The target is an SCP2 domain-containing protein from Actinomycetota.

Target sequence: MSDARTIQFRLVMGKGDERVSGPDNADTVATIAKADATMDLSVAFMKSKLKITGATGPLFDALSSGQAATIIAELLQTE

Starting nanobody (VHH) binder, numbered sequentially along the chain: QVQLVESGGGLVQAGGSLRLSCAASGFTFSKYLMGWYRQAPGKQRELVAAIWSTGYAFYGDSVKGRFTISRGNAKNTVYLQMNSLSVEDTAVYYCARLDYDSDGYVHNPPTFYWGQGTQVTVSS

Predicted complex (target, then binder):
Amino acid sequence: MSDARTIQFRLVMGKGDERVSGPDNADTVATIAKADATMDLSVAFMKSKLKITGATGPLFDALSSGQAATIIAELLQTE
Amino acid sequence: QVQLVESGGGLVQAGGSLRLSCAASGFTFSKYLMGWYRQAPGKQRELVAAIWSTGYAFYGDSVKGRFTISRGNAKNTVYLQMNSLSVEDTAVYYCARLDYDSDGYVHNPPTFYWGQGTQVTVSS
């Protein structure tokens, strides 16, 4: 592992349809529905649209660095 | 013991500018997400702007491009510069700090410590 802490993102496209980035055993899992995913993810978090389980560190790092936005944008464009 | 004290509110003409300050004490300021919310009469409290401890800032849609949030970690203070004000910006403005679980885990929904608010009134 090159990272000391891990985070998984889940983009819910519809019922039974998720796009996933990151390991399944991540320290933090962040989940957002497609309908909410075009807003700023820190805004989504503060509005309880970004659902989180796990450690605070990986979440805060991903949100404050802009990495979360990059990952979700890529998941939105995946075919 | 957490204290957030807003200042800088007042009456301003439409098109004008105002700068709010929030003095913080009772916690390690430099480690926390800080923000500004506002509440107009009869409306729900809404996010205006927030800034991560790293300096990454984000804004509500209605103020993007007009407002700038900043923080002075050495002064334990968060600021909101408000430009191009309109009557729709009239509200009580609240300073906020994210309250997260002491065990280092995130809870949904996030909760905050709030200041007592400062009134901003924009006249036409």

All structures and outcomes here are computed rather than measured, with each effect judged at the interface of a predicted complex.

## Mutant 1: position 58

Were the binder to carry isoleucine in place of Phe58, how would it fare against the starting design, our first reference? Likely worse. In the reference, this CDR2 ring lies against the target's Ser42, Val43 and Met46, whereas the mutant cannot be placed reliably on the target. Isoleucine is also hydrophobic, so the ring's breadth and flatness may be what matters.

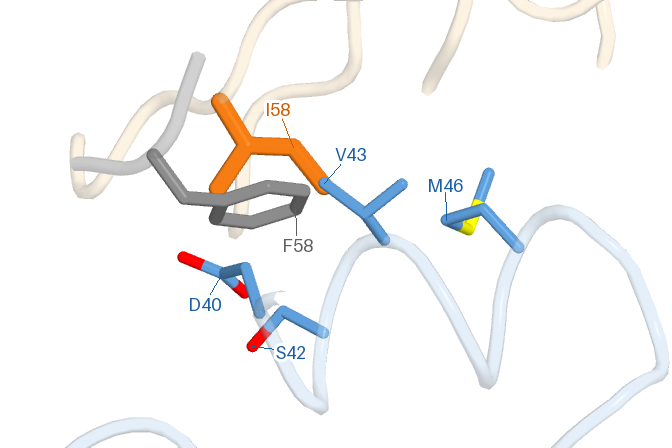
Isoleucine (orange) in place of the binder's Phe58 (gray), with target Asp40, Ser42, Val43 and Met46 in blue. Dashes in these pictures mark polar contacts in a single prediction; the description keeps to bonds found in a majority of the models.

## Mutant 2: position 50

Does isoleucine in place of Ala50 cost us anything in binding? Yes, a great deal of predicted binding is lost. This small CDR2 residue only grazes the target's Met46, and with isoleucine no convincing complex emerges. There is probably too little room for a branched side chain.

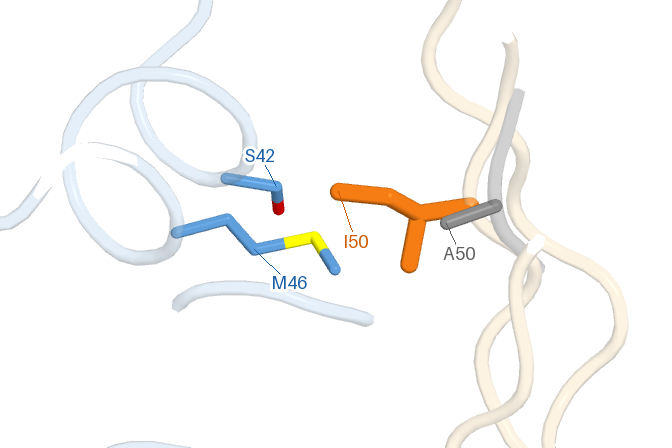
Isoleucine in place of Ala50, overlaid on the reference pose, with target Ser42 and Met46.

## Mutant 3: position 52

How does arginine in place of Trp52 rate as a change to binding? Very harmful, most likely. The CDR2 tryptophan hydrogen-bonds to the target's Ser42 and rests against its Phe45, Phe60, Leu63 and Ser64. The mutant has no dependable binding mode, plausibly because a flexible, charged side chain suits this largely nonpolar patch poorly.

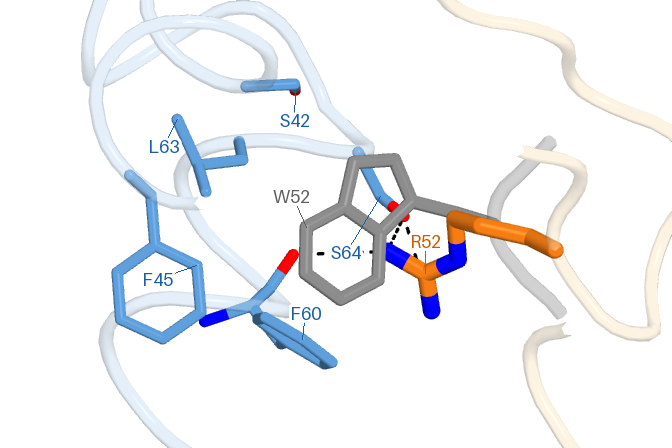
Arginine in place of Trp52, with target Ser42, Phe45, Phe60, Leu63 and Ser64.

## Mutant 4: position 110

Does aspartate in place of Pro110 leave the binder's affinity intact? No, predicted affinity drops. The CDR3 proline sits against the target's Phe45 and Met46, and the mutant's placement is uncertain. Aspartate may both loosen the loop and bring a charge too close to hydrophobic side chains.

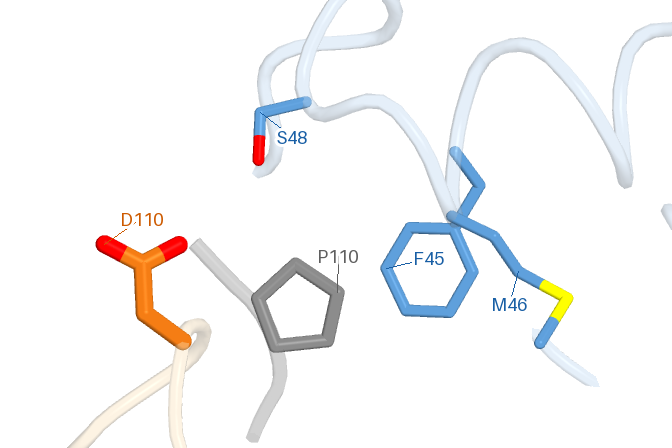
Aspartate in place of Pro110, overlaid on the reference pose, with target Phe45, Met46 and Ser48.

## Mutant 5: positions 58 and 104

Does the mutant with arginine in place of Phe58 and aspartate in place of Gly104 show enhanced affinity over the reference? No, it is predicted to be greatly diminished. In the reference, Phe58 covers the target's Ser42, Val43 and Met46, while Gly104 in CDR3 hydrogen-bonds through its backbone to target Thr56. The mutant yields no trustworthy complex, and the loss cannot be assigned to either new charge alone.

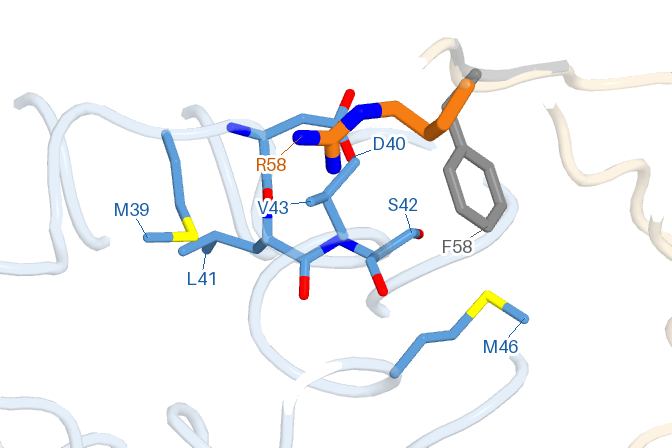
Arginine in place of Phe58, overlaid on the reference pose, with target residues including Asp40, Ser42, Val43 and Met46.

## Mutant 6: position 56

Were the binder to carry asparagine in place of Tyr56, how would it fare? Likely on par with the reference. The CDR2 tyrosine hydrogen-bonds to the target's Asp40 and leans on its Ser64, whereas asparagine bonds to the Ser64 backbone. One polar contact may compensate for another. CDR3 also shifts, losing backbone pairing with target Gly54 and Thr56 while adding contact with Phe60. The starting design remains the reference.

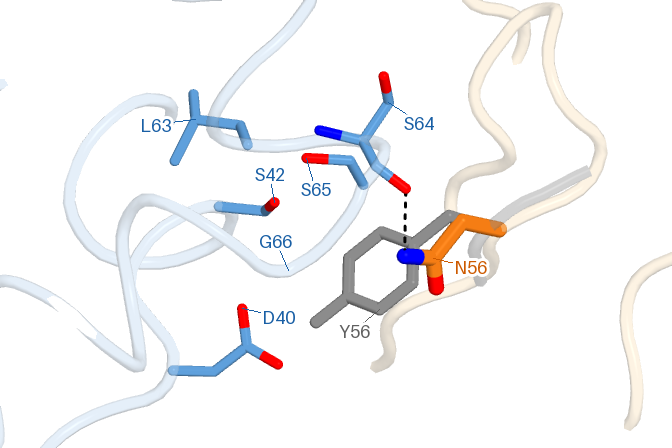
Asparagine in place of Tyr56, with target residues including Asp40, Ser64, Ser65 and Gly66.

## Mutant 7: position 98

Does isoleucine in place of Leu98 cost us anything in binding? No, it is predicted to gain binding. Leucine at this CDR3 position contacts the target's Phe45 and Phe60, while isoleucine meets its Met46.

Elsewhere, the binder's Tyr56, Tyr100 and Asp101 gain contacts with target Gly66, Met46 and Thr56, respectively. Its Leu33 and Tyr37 leave Met46, and Val106 loses a backbone hydrogen bond to target Gly54. Isoleucine is the same size as leucine but branches nearer the backbone, so the gain may come from reseating the loops. This mutant becomes the reference.

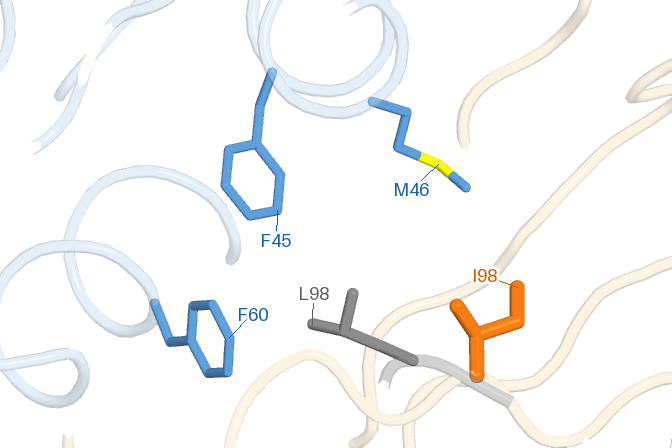
Isoleucine in place of Leu98, with target Phe45, Met46 and Phe60.

## Mutant 8: positions 98 and 104

How does tyrosine in place of Ile98, together with leucine in place of Gly104, rate for binding? Harmful, most likely. Tyrosine trades the target's Met46 for its Phe45 and Phe60, and the binder's Tyr100 loses contact with Phe45 and Met46. Leucine only brushes target Gly54 and Thr56, without glycine's backbone hydrogen bonds to Thr56. The new ring may displace Tyr100, but either mutation could be responsible, and neither is kept.

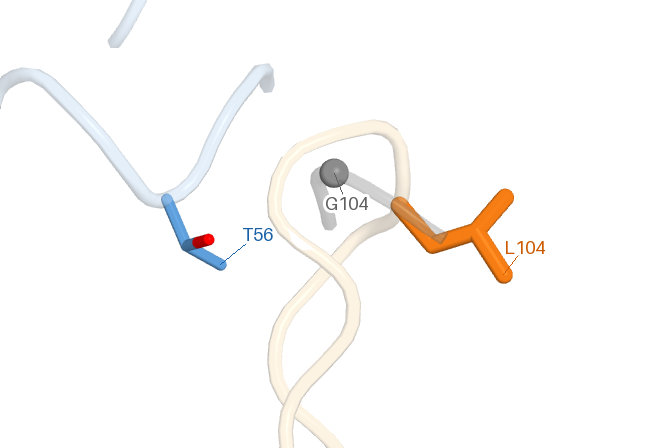
Leucine in place of Gly104, with target Thr56.

## Mutant 9: positions 52 and 98

Do isoleucine in place of Trp52 and tryptophan in place of Ile98 leave affinity intact? No, predicted affinity falls steeply. In the reference, Trp52 bonds to the target's Ser42 and covers its Phe60, Leu63 and Ser64, while Ile98 meets its Met46. With the two swapped, the binder finds no well-defined position. The loss agrees with the earlier sensitivity of Trp52, although bulk at 98 may contribute.

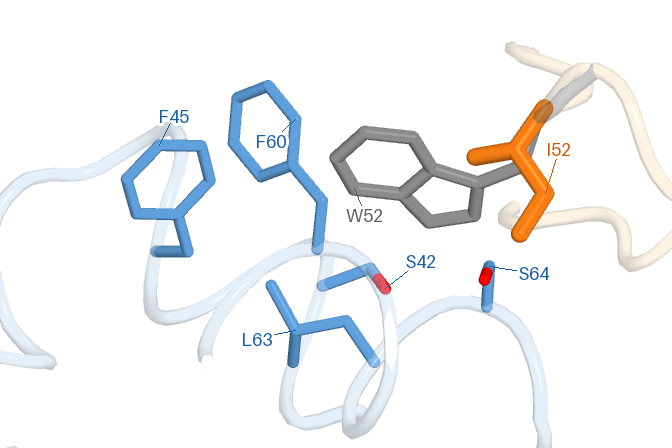
Isoleucine in place of Trp52, overlaid on the reference pose, with target Ser42, Phe45, Phe60, Leu63 and Ser64.

## Mutant 10: position 56

Does the mutant with tryptophan in place of Tyr56 show enhanced affinity? No, modelled affinity is sharply diminished. Tyrosine now lies along the target's Ser64 and Gly66, and the mutant cannot be positioned with confidence. Since the smaller asparagine is tolerated in the starting design, the double ring may simply be too large.

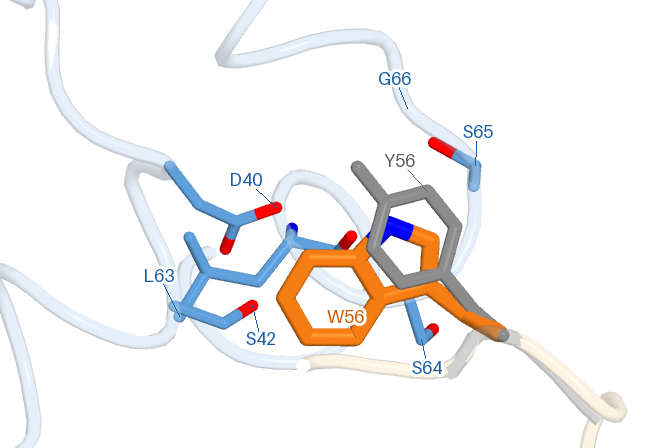
Tryptophan in place of Tyr56, overlaid on the reference pose, with target residues including Asp40, Ser64 and Gly66.

## Mutant 11: position 54

Were the binder to carry valine in place of Thr54, how would it fare? Likely far worse than the reference. This CDR2 threonine touches the target's Serine at position 64 and hydrogen-bonds to its backbone, whereas valine scarcely reaches it. The binder's Tyr56 also loses target Gly66, and Tyr100 exchanges target Phe60 for Thr56. Valine has nearly threonine's shape but no hydroxyl, which suggests that the hydrogen bond helps hold CDR2 in position.

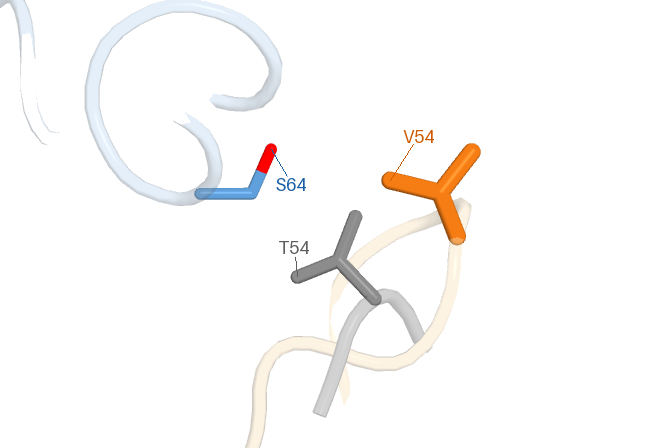
Valine in place of Thr54, with target Ser64.

## Mutant 12: position 105

Does aspartate in place of Tyr105 cost us anything? No, predicted binding holds. The CDR3 tyrosine rests on the target's Gly54 and Ala55 and makes a backbone hydrogen bond with its Thr56, while aspartate has no lasting contact. The binder's Asp101 and Ser102 gain backbone hydrogen bonds to Thr56, which may offset the loss. The mutation is not carried forward.

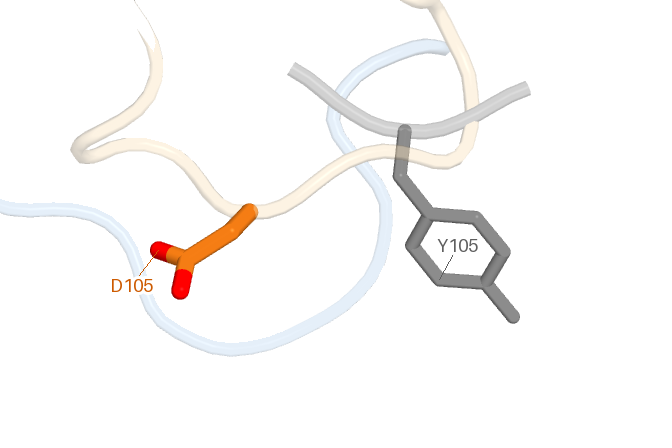
Aspartate in place of Tyr105, with the reference overlaid on the new pose and no target residue near enough to draw.

## Mutant 13: positions 59 and 100

How does asparagine in place of Tyr59, together with phenylalanine in place of Tyr100, rate for binding? Harmful, most likely. Position 59 in CDR2 only skims the target's Val43 with either side chain. In CDR3, phenylalanine keeps tyrosine's contacts with target Phe45 and Met46 but loses Phe60, and the binder's Tyr56 slips off target Gly66. These losses may outweigh gains such as a salt bridge from binder Asp61 to target Lys47, but the two mutations cannot be judged separately.

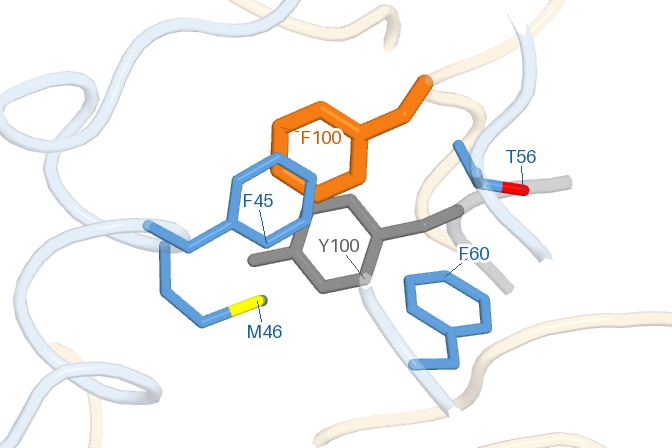
Phenylalanine in place of Tyr100, with target Phe45, Met46, Thr56 and Phe60.

## Mutant 14: position 106

Does tryptophan in place of Val106 leave affinity intact? Yes, predicted affinity is about the same. The CDR3 valine nestles against the target's Phe45, Ile52 and Thr56, while tryptophan makes only glancing contact with Thr56. New backbone hydrogen bonds from the binder's Asp101 and Ser102 to target Thr56 and Gly57 may make up the difference. The reference keeps valine.

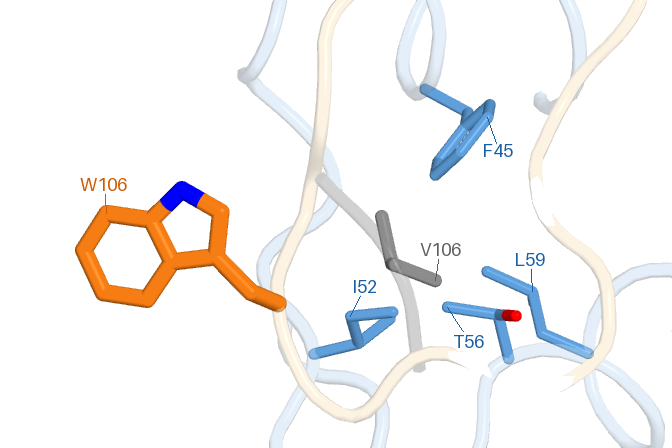
Tryptophan in place of Val106, with target Phe45, Ile52, Thr56 and Leu59.

## Mutant 15: position 54

Does the mutant with tyrosine in place of Thr54 show enhanced affinity? No, it is expected to be much diminished. Threonine's close, hydrogen-bonded fit to the target's Ser64 gives way to an uncertain complex. Tyrosine has a hydroxyl too, but carries it much farther out. Taken with the valine result, this suggests that the site needs both small size and a hydrogen-bonding group.

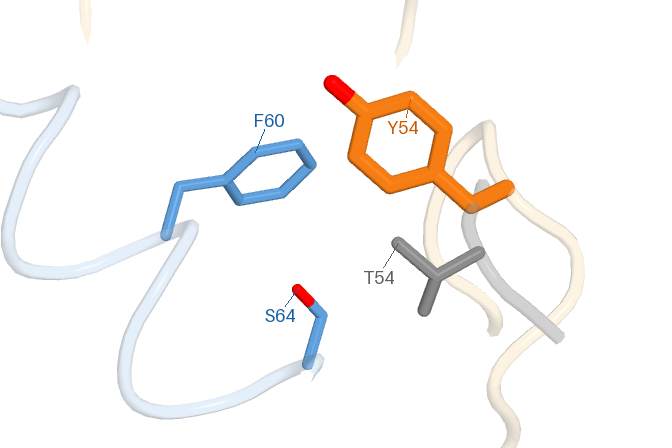
Tyrosine in place of Thr54, with target Phe60 and Ser64.

## Mutant 16: position 104

Were the binder to carry asparagine in place of Gly104, how would it fare? Likely on par with the reference. Glycine's backbone hydrogen bonds to the target's Thr56 are replaced by faint contacts with its Gly54, Ala55 and Thr56. Those bonds therefore seem dispensable, which cautions against blaming the loss of glycine itself in mutants 5 and 8. The reference is unchanged.

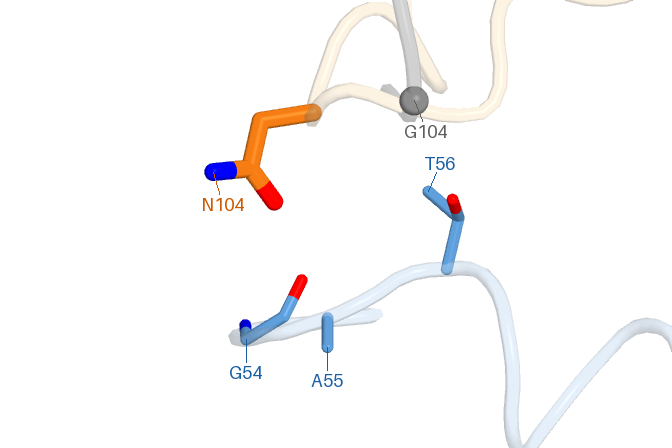
Asparagine in place of Gly104, with the reference overlaid on the new pose beside target Gly54, Ala55 and Thr56.

## Mutant 17: positions 57 and 106

Do proline in place of Ala57 and histidine in place of Val106 cost us anything? No, together they are predicted to gain binding. Position 57 in CDR2 makes no consistent target contact before or after. Histidine gives up valine's fit against the target's Phe45, Ile52 and Thr56, and only grazes its Ile52 and Gly54.

Nearby, the binder's His107 reaches target Phe45, and Asp101 and Ser102 gain backbone hydrogen bonds to target Thr56 as Gly104 loses one. Proline may stiffen CDR2, and histidine may let CDR3 resettle, but neither can be credited alone. Both mutations are carried forward.

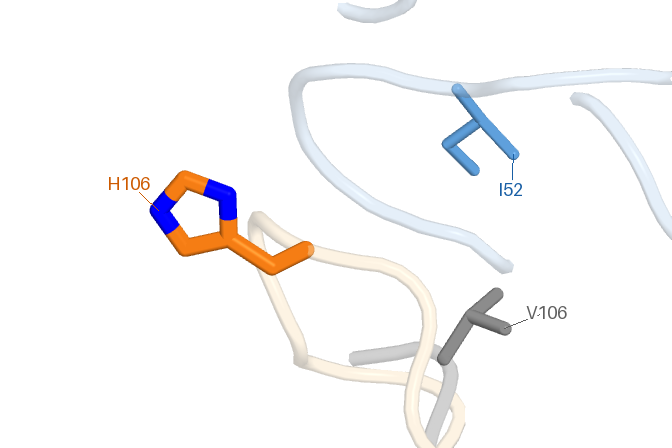
Histidine in place of Val106, with the reference overlaid on the new pose beside target Ile52.

## The best design

Mutant 17 is the best overall, carrying proline in place of Ala57, isoleucine in place of Leu98 and histidine in place of Val106. It is predicted to bind far better than the starting design, and its interface is modelled with confidence.

Final sequence: QVQLVESGGGLVQAGGSLRLSCAASGFTFSKYLMGWYRQAPGKQRELVAAIWSTGYPFYGDSVKGRFTISRGNAKNTVYLQMNSLSVEDTAVYYCARIDYDSDGYHHNPPTFYWGQGTQVTVSS

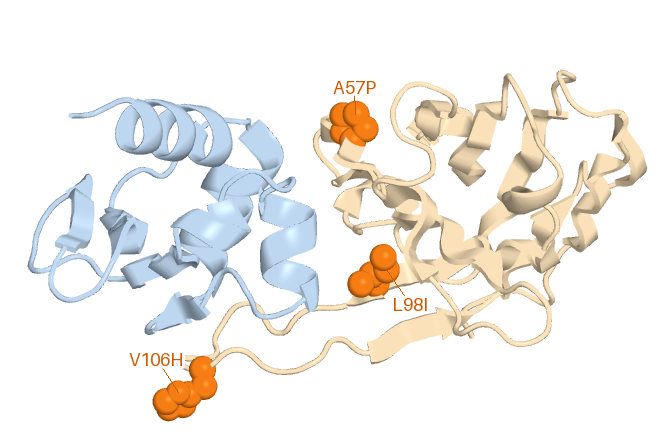
The whole final complex, with the target pale blue, the binder pale orange and the side chains that differ from the start as orange spheres.

## What the predictions favor

The predictions favor a binder that covers the target's helical Phe45, Met46 and Phe60 with aromatic side chains: tryptophan at 52, which also bonds to target Ser42, phenylalanine at 58 and, less certainly, tyrosine at 100. Beside this patch, they favor the small, polar Thr54 bonding to the backbone of target Ser64, with tyrosine at 56 alongside. Isoleucine is preferred to leucine at 98, perhaps indirectly, since it is not among the final design's main contacts.

The hold on the target's Gly54 to Gly57 appears to rest largely on backbone hydrogen bonds, supplied in the final design by Asp101, Ser102 and Tyr105, while His107 lies against target Phe45 and Ser48. Binder positions 104 to 106 each tolerate a quite different side chain, and Pro57 and His106 are supported only as a pair.

The predictions argue against charge at binder positions 52 and 110, against added bulk at 50, 54 and 56, and against removing the ring at 58 or the hydroxyl at 54.